# Fitting an antibody Fv to a mixed polar and nonpolar site on a DUF309 protein

This site on a bacterial DUF309 domain-containing protein mixes nonpolar side chains, threonine hydroxyls and opposite charges across a mostly helical surface and an adjoining loop. A binder has to cover the greasy parts without burying polar groups that lack partners.

Target sequence: MPYKGIFSPSHEQIAAACLKPLHPEAERGLRLYNQAKYFQAHEALENAWHAEQEPDRRLYQGILQAGIAFMHARNGYANGVFSMYARCRRWLAPWPDHCRTIDLGKLKSDLRVLVDSVTTLGPNHIQELDPNLFTKISRV

Starting Fv: VH: QVQLVQSGAEVKKPGSSVKVSCKASGGTFKKSGFGWVRQAPGQGLEWMGVIILPIGRTDYPQRFQGRVTITADESTATAYMELRSLRSDDTAVYYCARSSLGVYNAFAYAYWGQGTLVTVSS VL: DIQMTQSPSSLSASVGDRVTITCRASDMTVILLNWYQHKPGEAPKLLIYSADILHTGVPSRFSGSGSGTDFTLTINNLQPEDFATYYCQQIYFGRSSFGGGTKVEIK

Predicted structure:
């Protein structure tokens, strides 16, 4: 089904999408993400995004935008963290905790913890973020 | 188990100060946020401030800036709240509260003390 | 300082009902929001943190939702032990405030 401004794929569409293999560019993107090369990871995941159809492509869009949120946090840009989180949470919300060998539950939890920490500390204190908040994406 | 035990009730005159203690047991004291919340008779909950121990940071709402000081003593695992220049409308039950999570959710108060009644009257 | 408007200020409900309580922040795009239950003679109890995460041990009939400036606590299948006052708590940049509370009373 085409999406008309609200991302609400069916349970069946999500289940089917999660059985498919990870796109090779998404594999490369996750390796770059886990090296904290978030911008390069975003480029690779963007290639995977453009290679896929709805709803599957939004999985990769959500992951790449999560990576950009982490990049903004590392670079001290609190507004970038909030803006990117607001955008990517829409794309990530319908996906189950495990999809295409990715522990998305952990990613969503880690991203929420990052955003909560930035909100607690405030923009003038973002350098006080615990470096352990910059976690890796886990595979299952 | 995490427990918070507060000092006993106090009766104070206007213009004086009160310092309420909150002894923590269980968990790791230094990894906690400790907040203070009061409730005046017939009123709702009012946040008075926090100490976020992992980073040594305190914050207070604007209305209490200059009147409240929150401190902690790690050697005794005790948090303190001092309220100065007391007025009759400071009569309330004062709660200490502790987060269960580190810095990232220092305001999610999973554990609460029993409350300390402070009565301010002339 | 952010003001939270909590509504309604009170409501009456029966066991088994679904109740909805709202909190609205005056002027924010992103805040943390927590929900507490408070009964007379007891300390407050954390129900939900970060808008929609259920605290350990809280029954699943409690749920939270919302983002931006509008947040909702929902209690499904209201039980006798759920008659209490409920408070939202916002967190923004090292500071916090509570909503005015919603008293849920037996009908």
């Amino acid at each position: 089904m085409p999406y008309k401004g609200i991302f609400s794929p069916s349970h069946e569409q999500i289940a089917a999408a999660c059985l498919k293999p990870l796109h090779p560019e998404a594999e490369r993107g996750l390796r770059l993400y886990n090296q904290a090369k978030y911008f390069q990871a975003h480029e690779a995941l963007e290639n995977a995004w453009h290679a896929e159809q709805e709803p599957d492509r939004r999985l990769y869009q959500g992951i790449l935008q999560a990576g950009i949120a982490f990049m903004h946090a590392r670079n001290g840009y609190a507004n970038g963290v909030f803006s990117m989180y607001a955008r990517c949470r829409r794309w990530l919300a319908p996906w189950p905790d495990h999809c295409r060998t990715i522990d998305l539950g952990k990613l969503k939890s880690d991203l929420r913890v990052l955003v909560d920490s930035v909100t607690t500390l405030g923009p003038n204190h973002i350098q006080e973020l615990d470096p352990n908040l910059f976690t890796k994406i886990s595979r299952v | 188990q995490v427990q918070l035990v507060q000092s006993g009730a106090e009766v104070k005159k206007p213009g004086s100060s009160v310092k309420v203690s909150c002894k923590a047991s269980g968990g790791t004291f230094k990894k906690s946020g400790f907040g203070w919340v009061r409730q005046a008779p017939g009123q709702g909950l009012e946040w008075m401030g926090v100490i976020i121990l992992p980073i040594g940071r305190t914050d207070y709402p604007q209305r209490f800036q200059g009147r409240v000081t929150i401190t902690a003593d790690e050697s005794t695992a005790t948090a303190y709240m001092e309220l100065r220049s007391l007025r009759s409308d400071d009569t309330a039950v004062y709660y200490c509260a502790r987060s269960s999570l580190g810095v990232y959710n220092a305001f999610a108060y999973a554990y609460w003390g029993q409350g300390t009644l402070v009565t301010v009257s002339s | 300082d952010i003001q939270m408007t909590q509504s309604p200020s009170s409501l009456s409900a029966s066991v088994g009902d679904r109740v909805t309580i709202t909190c609205r922040a005056s002027d924010m795009t992103v805040i943390l929001l927590n929900w507490y239950q408070h009964k007379p003679g007891e300390a407050p109890k954390l129900l939900i943190y970060s808008a929609d995460i259920l605290h350990t041990g809280v029954p699943s009939r409690f749920s939270g939702s919302g983002s931006g400036t509008d947040f909702t606590l929902t209690i499904n299948n209201l039980q006798p032990e759920d008659f209490a006052t409920y408070y939202c708590q916002q967190i923004y940049f090292g500071r916090s405030s509570f909503g005015g509370g919603t008293k849920v009373e037996i009908k």

All structures and binding outcomes here are computed, and none has been measured. Numbering is sequential along each chain. Binder residues carry VH or VL, and unprefixed residues belong to the target.

## Round 1: VH p.Tyr104Met and VL p.Phe93Met

Judged against the starting design, this pair confers greatly diminished predicted binding. VH Tyr104 in CDR-H3 originally rests on Val113, while VL Phe93 in CDR-L3 lies against Phe82, Gly122 and Pro123. The variant has no reliable pose. Flexible methionine may replace a flat ring poorly, but neither mutation is isolated.

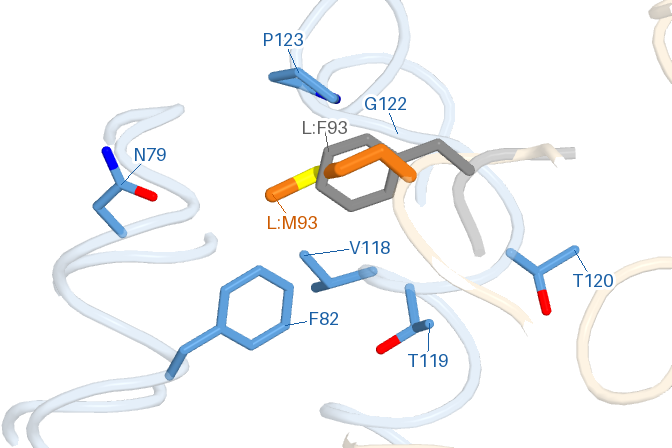
VL p.Phe93Met, with the old side chain gray, the new one orange, and target residues including Phe82, Gly122 and Pro123 blue. Each close-up shows one of several predicted models, with close polar atoms joined by dashes; the text goes by what most predictions agree on, which may be fewer bonds.

## Round 2: VL p.Tyr92His and VL p.Gly94Asp

As a variant of the running best, this double mutant is predicted to be a much weaker binder. Both original CDR-L3 residues graze Thr119, and VL Gly94 also brushes Thr120. Their replacements cannot be placed with confidence. Aspartate may add bulk and charge where there is little room, though the histidine could also contribute.

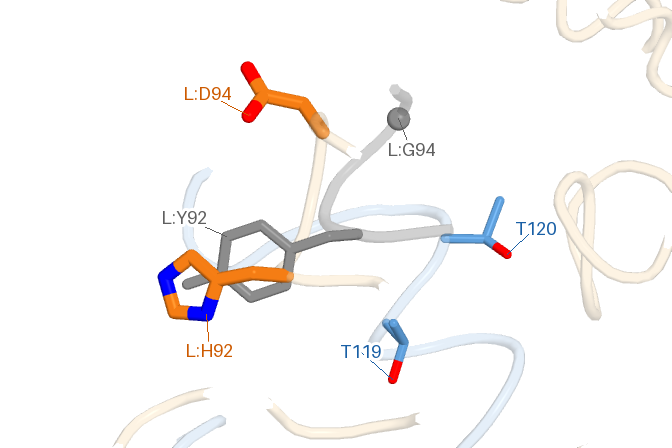
VL p.Tyr92His and VL p.Gly94Asp beside target Thr119 and Thr120.

## Round 3: VH p.Arg57Phe and VL p.Phe93Thr

If we introduce these mutations, we expect far looser binding. VH Arg57 in CDR-H2 hydrogen-bonds to the Leu121 backbone and leans on Leu121 and His125. A phenylalanine side chain cannot donate that bond, and threonine offers Phe82 and Pro123 less surface than VL Phe93 does. Either change could matter, and no dependable complex emerges to distinguish them.

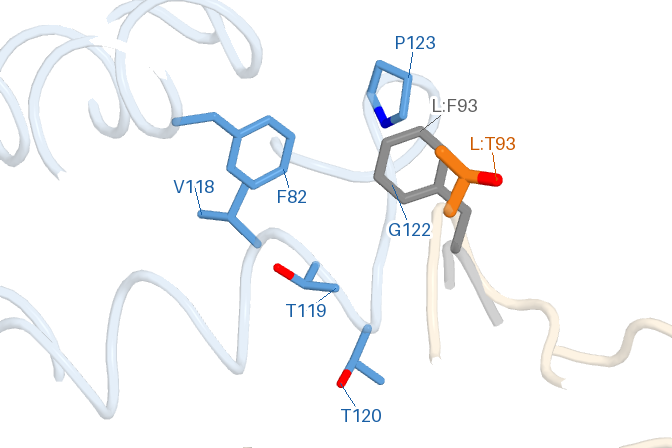
VL p.Phe93Thr near target Phe82, Gly122 and Pro123.

## Round 4: VH p.Arg57Lys and VH p.Tyr104Gly

The computed verdict on this pair is a loss. Lysine keeps the charge of VH Arg57 but may not reproduce its bond to Leu121, while glycine removes the side chain that meets Val113. Both explanations are inferences, since the new binding geometry is uncertain.

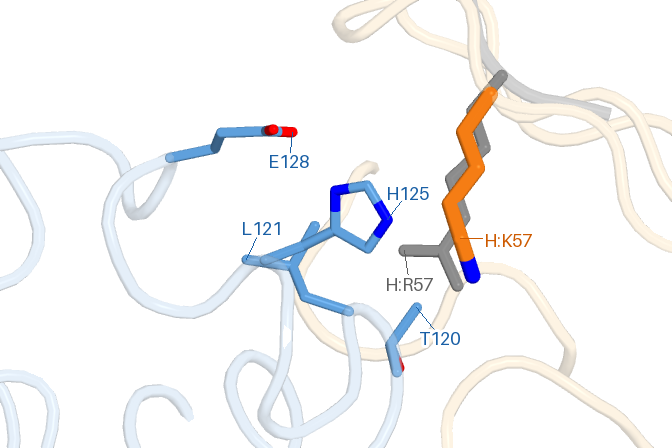
VH p.Arg57Lys with target Leu121, His125 and Glu128.

## Round 5: VL p.Ser50Asn and VL p.Gly94Ser

Should these mutations be adopted, the target is expected to be held more weakly. VL Ser50 in CDR-L2 sits against Arg112 and hydrogen-bonds to Asp116, while VL Gly94 skims Thr119 and Thr120. Both replacements are larger, so crowding is plausible, although the new contacts are unresolved.

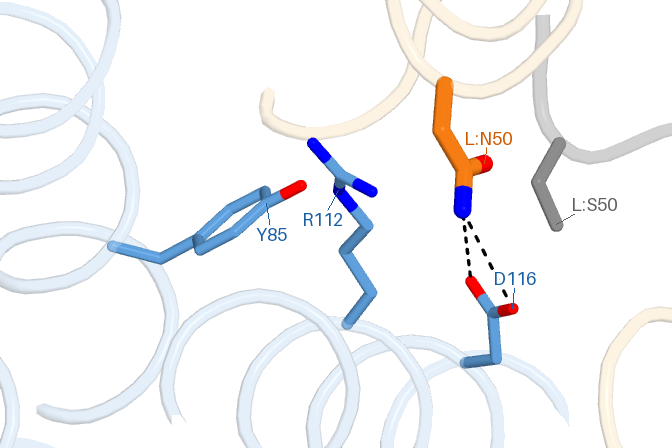
VL p.Ser50Asn among target Tyr85, Arg112 and Asp116.

## Round 6: VL p.Ser50Leu

Judged against the running best, this mutation confers sharply diminished predicted binding. Leucine removes the hydroxyl that can pair with Asp116 and adds nonpolar bulk beside Arg112. No trustworthy pose results, but this single change suggests that the charged patch prefers a small polar neighbour.

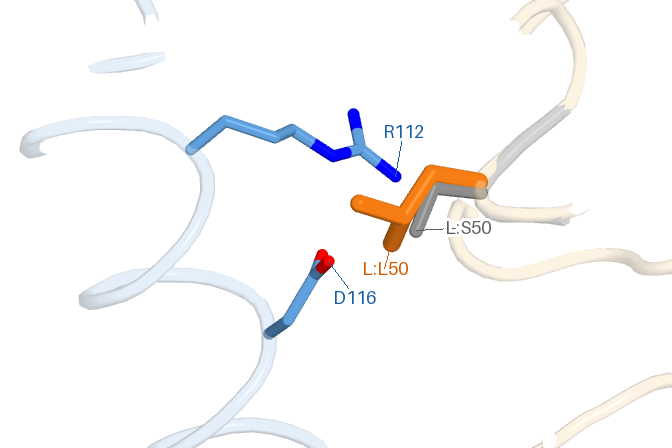
VL p.Ser50Leu laid onto the earlier design's pose, beside target Arg112 and Asp116.

## Round 7: VH p.Arg57Lys and VL p.Leu32Ile

This variant of the running best is modelled as a weaker binder. VL Leu32 in CDR-L1 contacts Asp116 and Thr119, and VH Arg57 bonds to Leu121. The mutations preserve hydrophobicity and charge, so side-chain shape may matter at one or both positions, though the variant's placement is unclear. The starting design remains the running best.

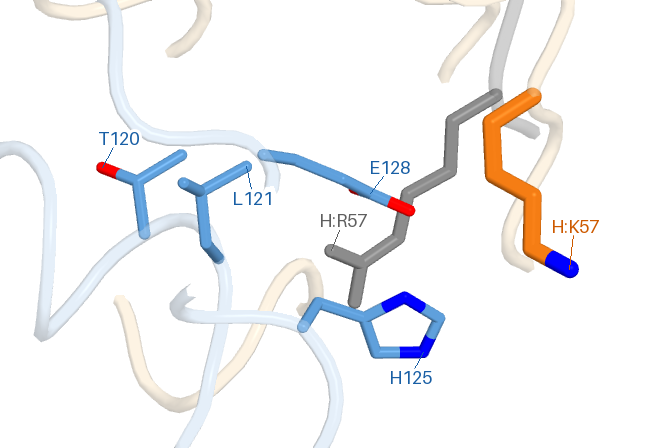
VH p.Arg57Lys overlaid on the earlier design's pose, near target Leu121, His125 and Glu128.

## Round 8: VH p.Tyr104Arg and VL p.Val30Thr

If we introduce this pair, the prediction is much tighter binding. VH Arg104 keeps the tyrosine's contact with Val113, adds packing and a salt bridge with Asp116, and makes a backbone hydrogen bond to Thr120. It also approaches the like-charged Arg112, a cost the new interactions may outweigh. In CDR-L1, VL Thr30 meets Phe82, where valine had no steady contact. This round alone cannot divide the credit, and both mutations enter the running best.

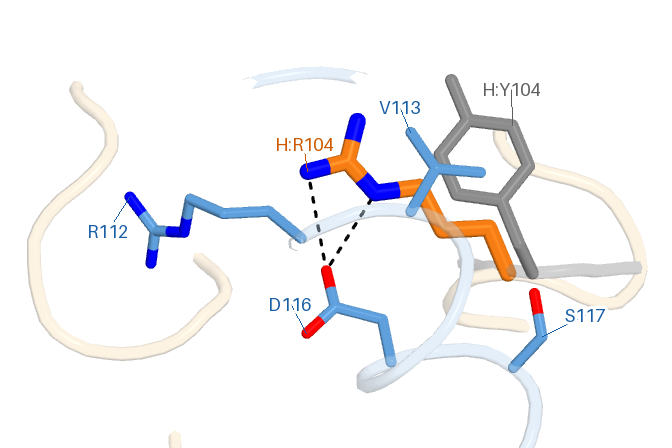
VH p.Tyr104Arg with target Arg112, Val113, Asp116 and Ser117.

## Round 9: VL p.Thr29Val

The predicted verdict here is a large loss. VL Thr29 has no persistent target contact, and the valine variant lacks a convincing pose, so contacts do not explain the result. The hydroxyl might help to shape CDR-L1.

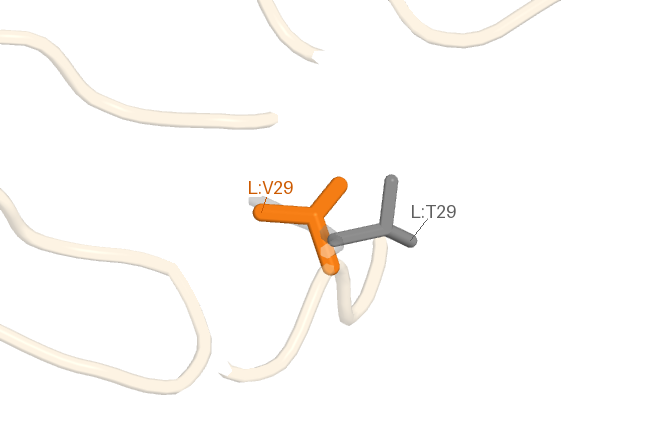
VL p.Thr29Val, with no target residue close enough to be drawn.

## Round 10: VH p.Asn105Arg

Should this mutation be adopted, the modelled hold on the target is far weaker. VH Asn105 in CDR-H3 only brushes Thr120, and arginine finds no stable partner. Elsewhere, VH Arg57 loses its packing against Leu121 and a salt bridge to Glu128 present in the running best, while VH Arg104 no longer lies close to Arg112. These changes suggest that the larger, charged side chain shifts the wider interface.

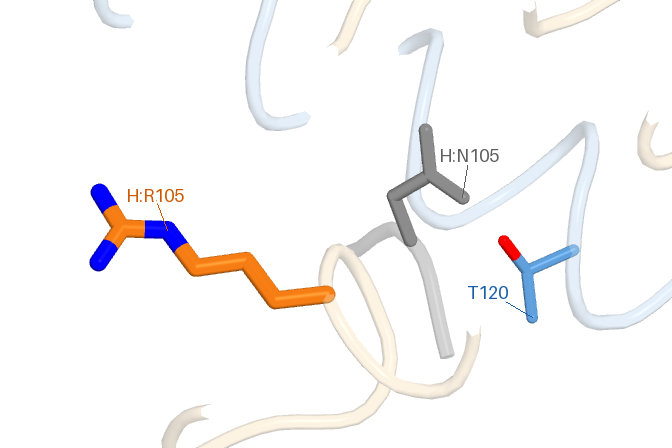
VH p.Asn105Arg beside target Thr120.

## Round 11: VL p.Thr30Val

Judged against the running best, this reversion confers essentially no change in predicted binding. Valine now meets Phe82 as threonine does, although the salt bridge from VH Arg57 to Glu128 and the contact of VL Leu32 with Thr119 disappear. This variant differs from the start only by VH p.Tyr104Arg, so that mutation appears to carry the gain of round 8. The running best keeps VL Thr30.

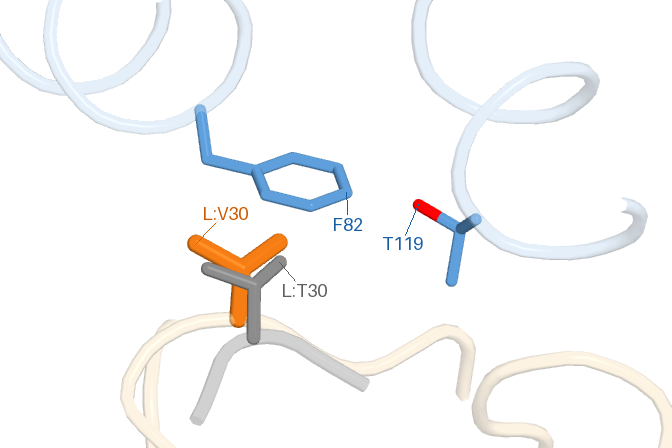
VL p.Thr30Val near target Phe82 and Thr119.

## Round 12: VL p.Ile53Pro

As a variant of the running best, this mutant is expected to be a far weaker binder. VL Ile53 lies against Arg112, which proline scarcely reaches, and VH Arg104 also loses its proximity to Arg112. Proline restricts the backbone and lacks an amide hydrogen, so it may distort CDR-L2 as well as reduce packing.

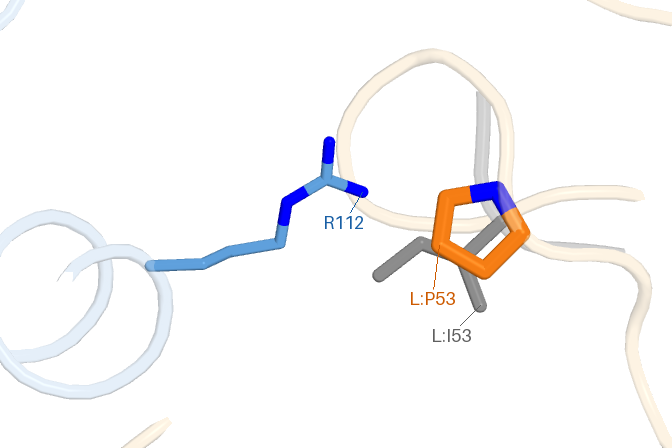
VL p.Ile53Pro beside target Arg112.

## Round 13: VL p.Ile31Asn and VL p.Gly94Thr

If we introduce these two mutations, predicted binding becomes much looser. VL Ile31 touches Thr119 only lightly, whereas VL Gly94 now shares a backbone-to-backbone hydrogen bond with Thr120. The variant cannot be positioned reliably. Branched threonine may disturb that close approach, consistent with the other replacements of this glycine, though each comes with a second mutation.

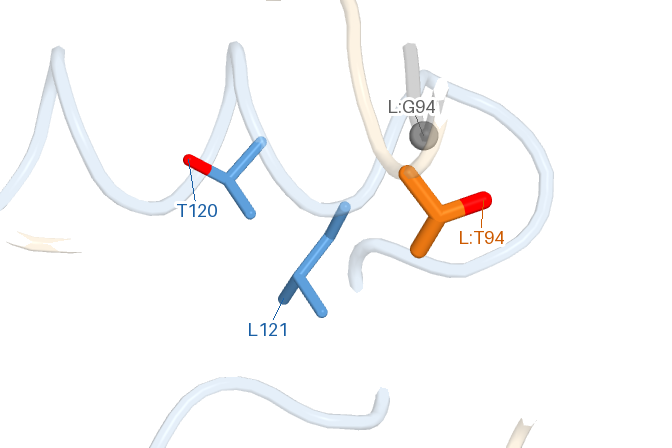
VL p.Gly94Thr placed on the earlier design's pose, near target Thr120 and Leu121.

## Round 14: VL p.Tyr92Arg

The computed verdict is a gain, and the mutation joins the running best. Arginine, like tyrosine, only grazes Thr119. Elsewhere, VL Thr30 gains packing against Thr119, while VH Arg57 loses its Glu128 salt bridge and VL Ile53 stops packing against Arg112. Direct contacts do not explain the improvement, which may reflect a small resettling of the loops.

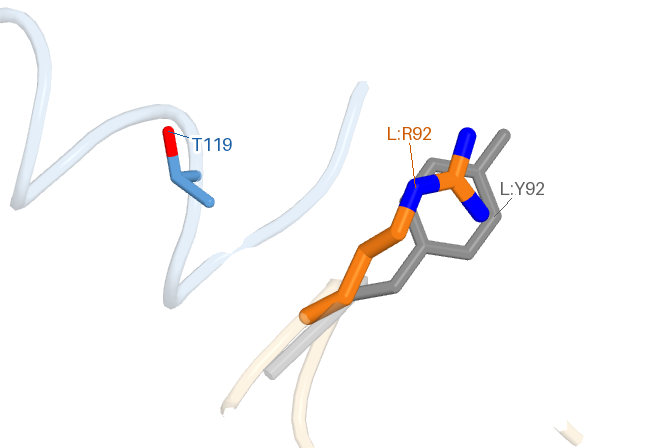
VL p.Tyr92Arg beside target Thr119.

## The final design

The overall best combines VH p.Tyr104Arg, VL p.Val30Thr and VL p.Tyr92Arg. It is predicted to bind far better than the start, with a confidently modelled interface.

Final Fv: VH: QVQLVQSGAEVKKPGSSVKVSCKASGGTFKKSGFGWVRQAPGQGLEWMGVIILPIGRTDYPQRFQGRVTITADESTATAYMELRSLRSDDTAVYYCARSSLGVRNAFAYAYWGQGTLVTVSS VL: DIQMTQSPSSLSASVGDRVTITCRASDMTTILLNWYQHKPGEAPKLLIYSADILHTGVPSRFSGSGSGTDFTLTINNLQPEDFATYYCQQIRFGRSSFGGGTKVEIK

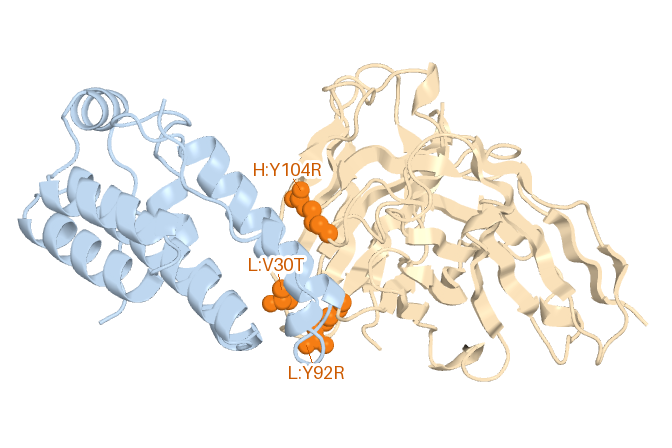
The final complex, with the target pale blue, the binder pale orange, and side chains that differ from the start as orange spheres.

## What this target wants from a binder

At the charged patch, the predictions favor arginine at VH 104, pairing with Asp116 while covering Val113. A small hydroxyl side chain at VL 50 also serves Asp116, and VL Asp52 forms a salt bridge with Arg112 in the final model.

Around Thr119 and Thr120, they favor nonpolar cover and backbone hydrogen bonds. Aromatic VL Phe93 spans Phe82, Thr119, Gly122 and Pro123, and it and VL Gly94 bond to the target backbone. VL Leu32, VH Val103 and VH Phe107 add packing, while VH Arg57 reaches the Leu121 backbone. Arginine is favored at VL 92, and VL 30 accepts threonine or valine.

The predictions disfavor leucine at VL 50, proline at VL 53, arginine at VH 105 and valine at VL 29, so little target contact does not make a position safe to mutate. They also favor keeping VH Arg57, VL Phe93 and VL Gly94, although that evidence comes only from paired mutations.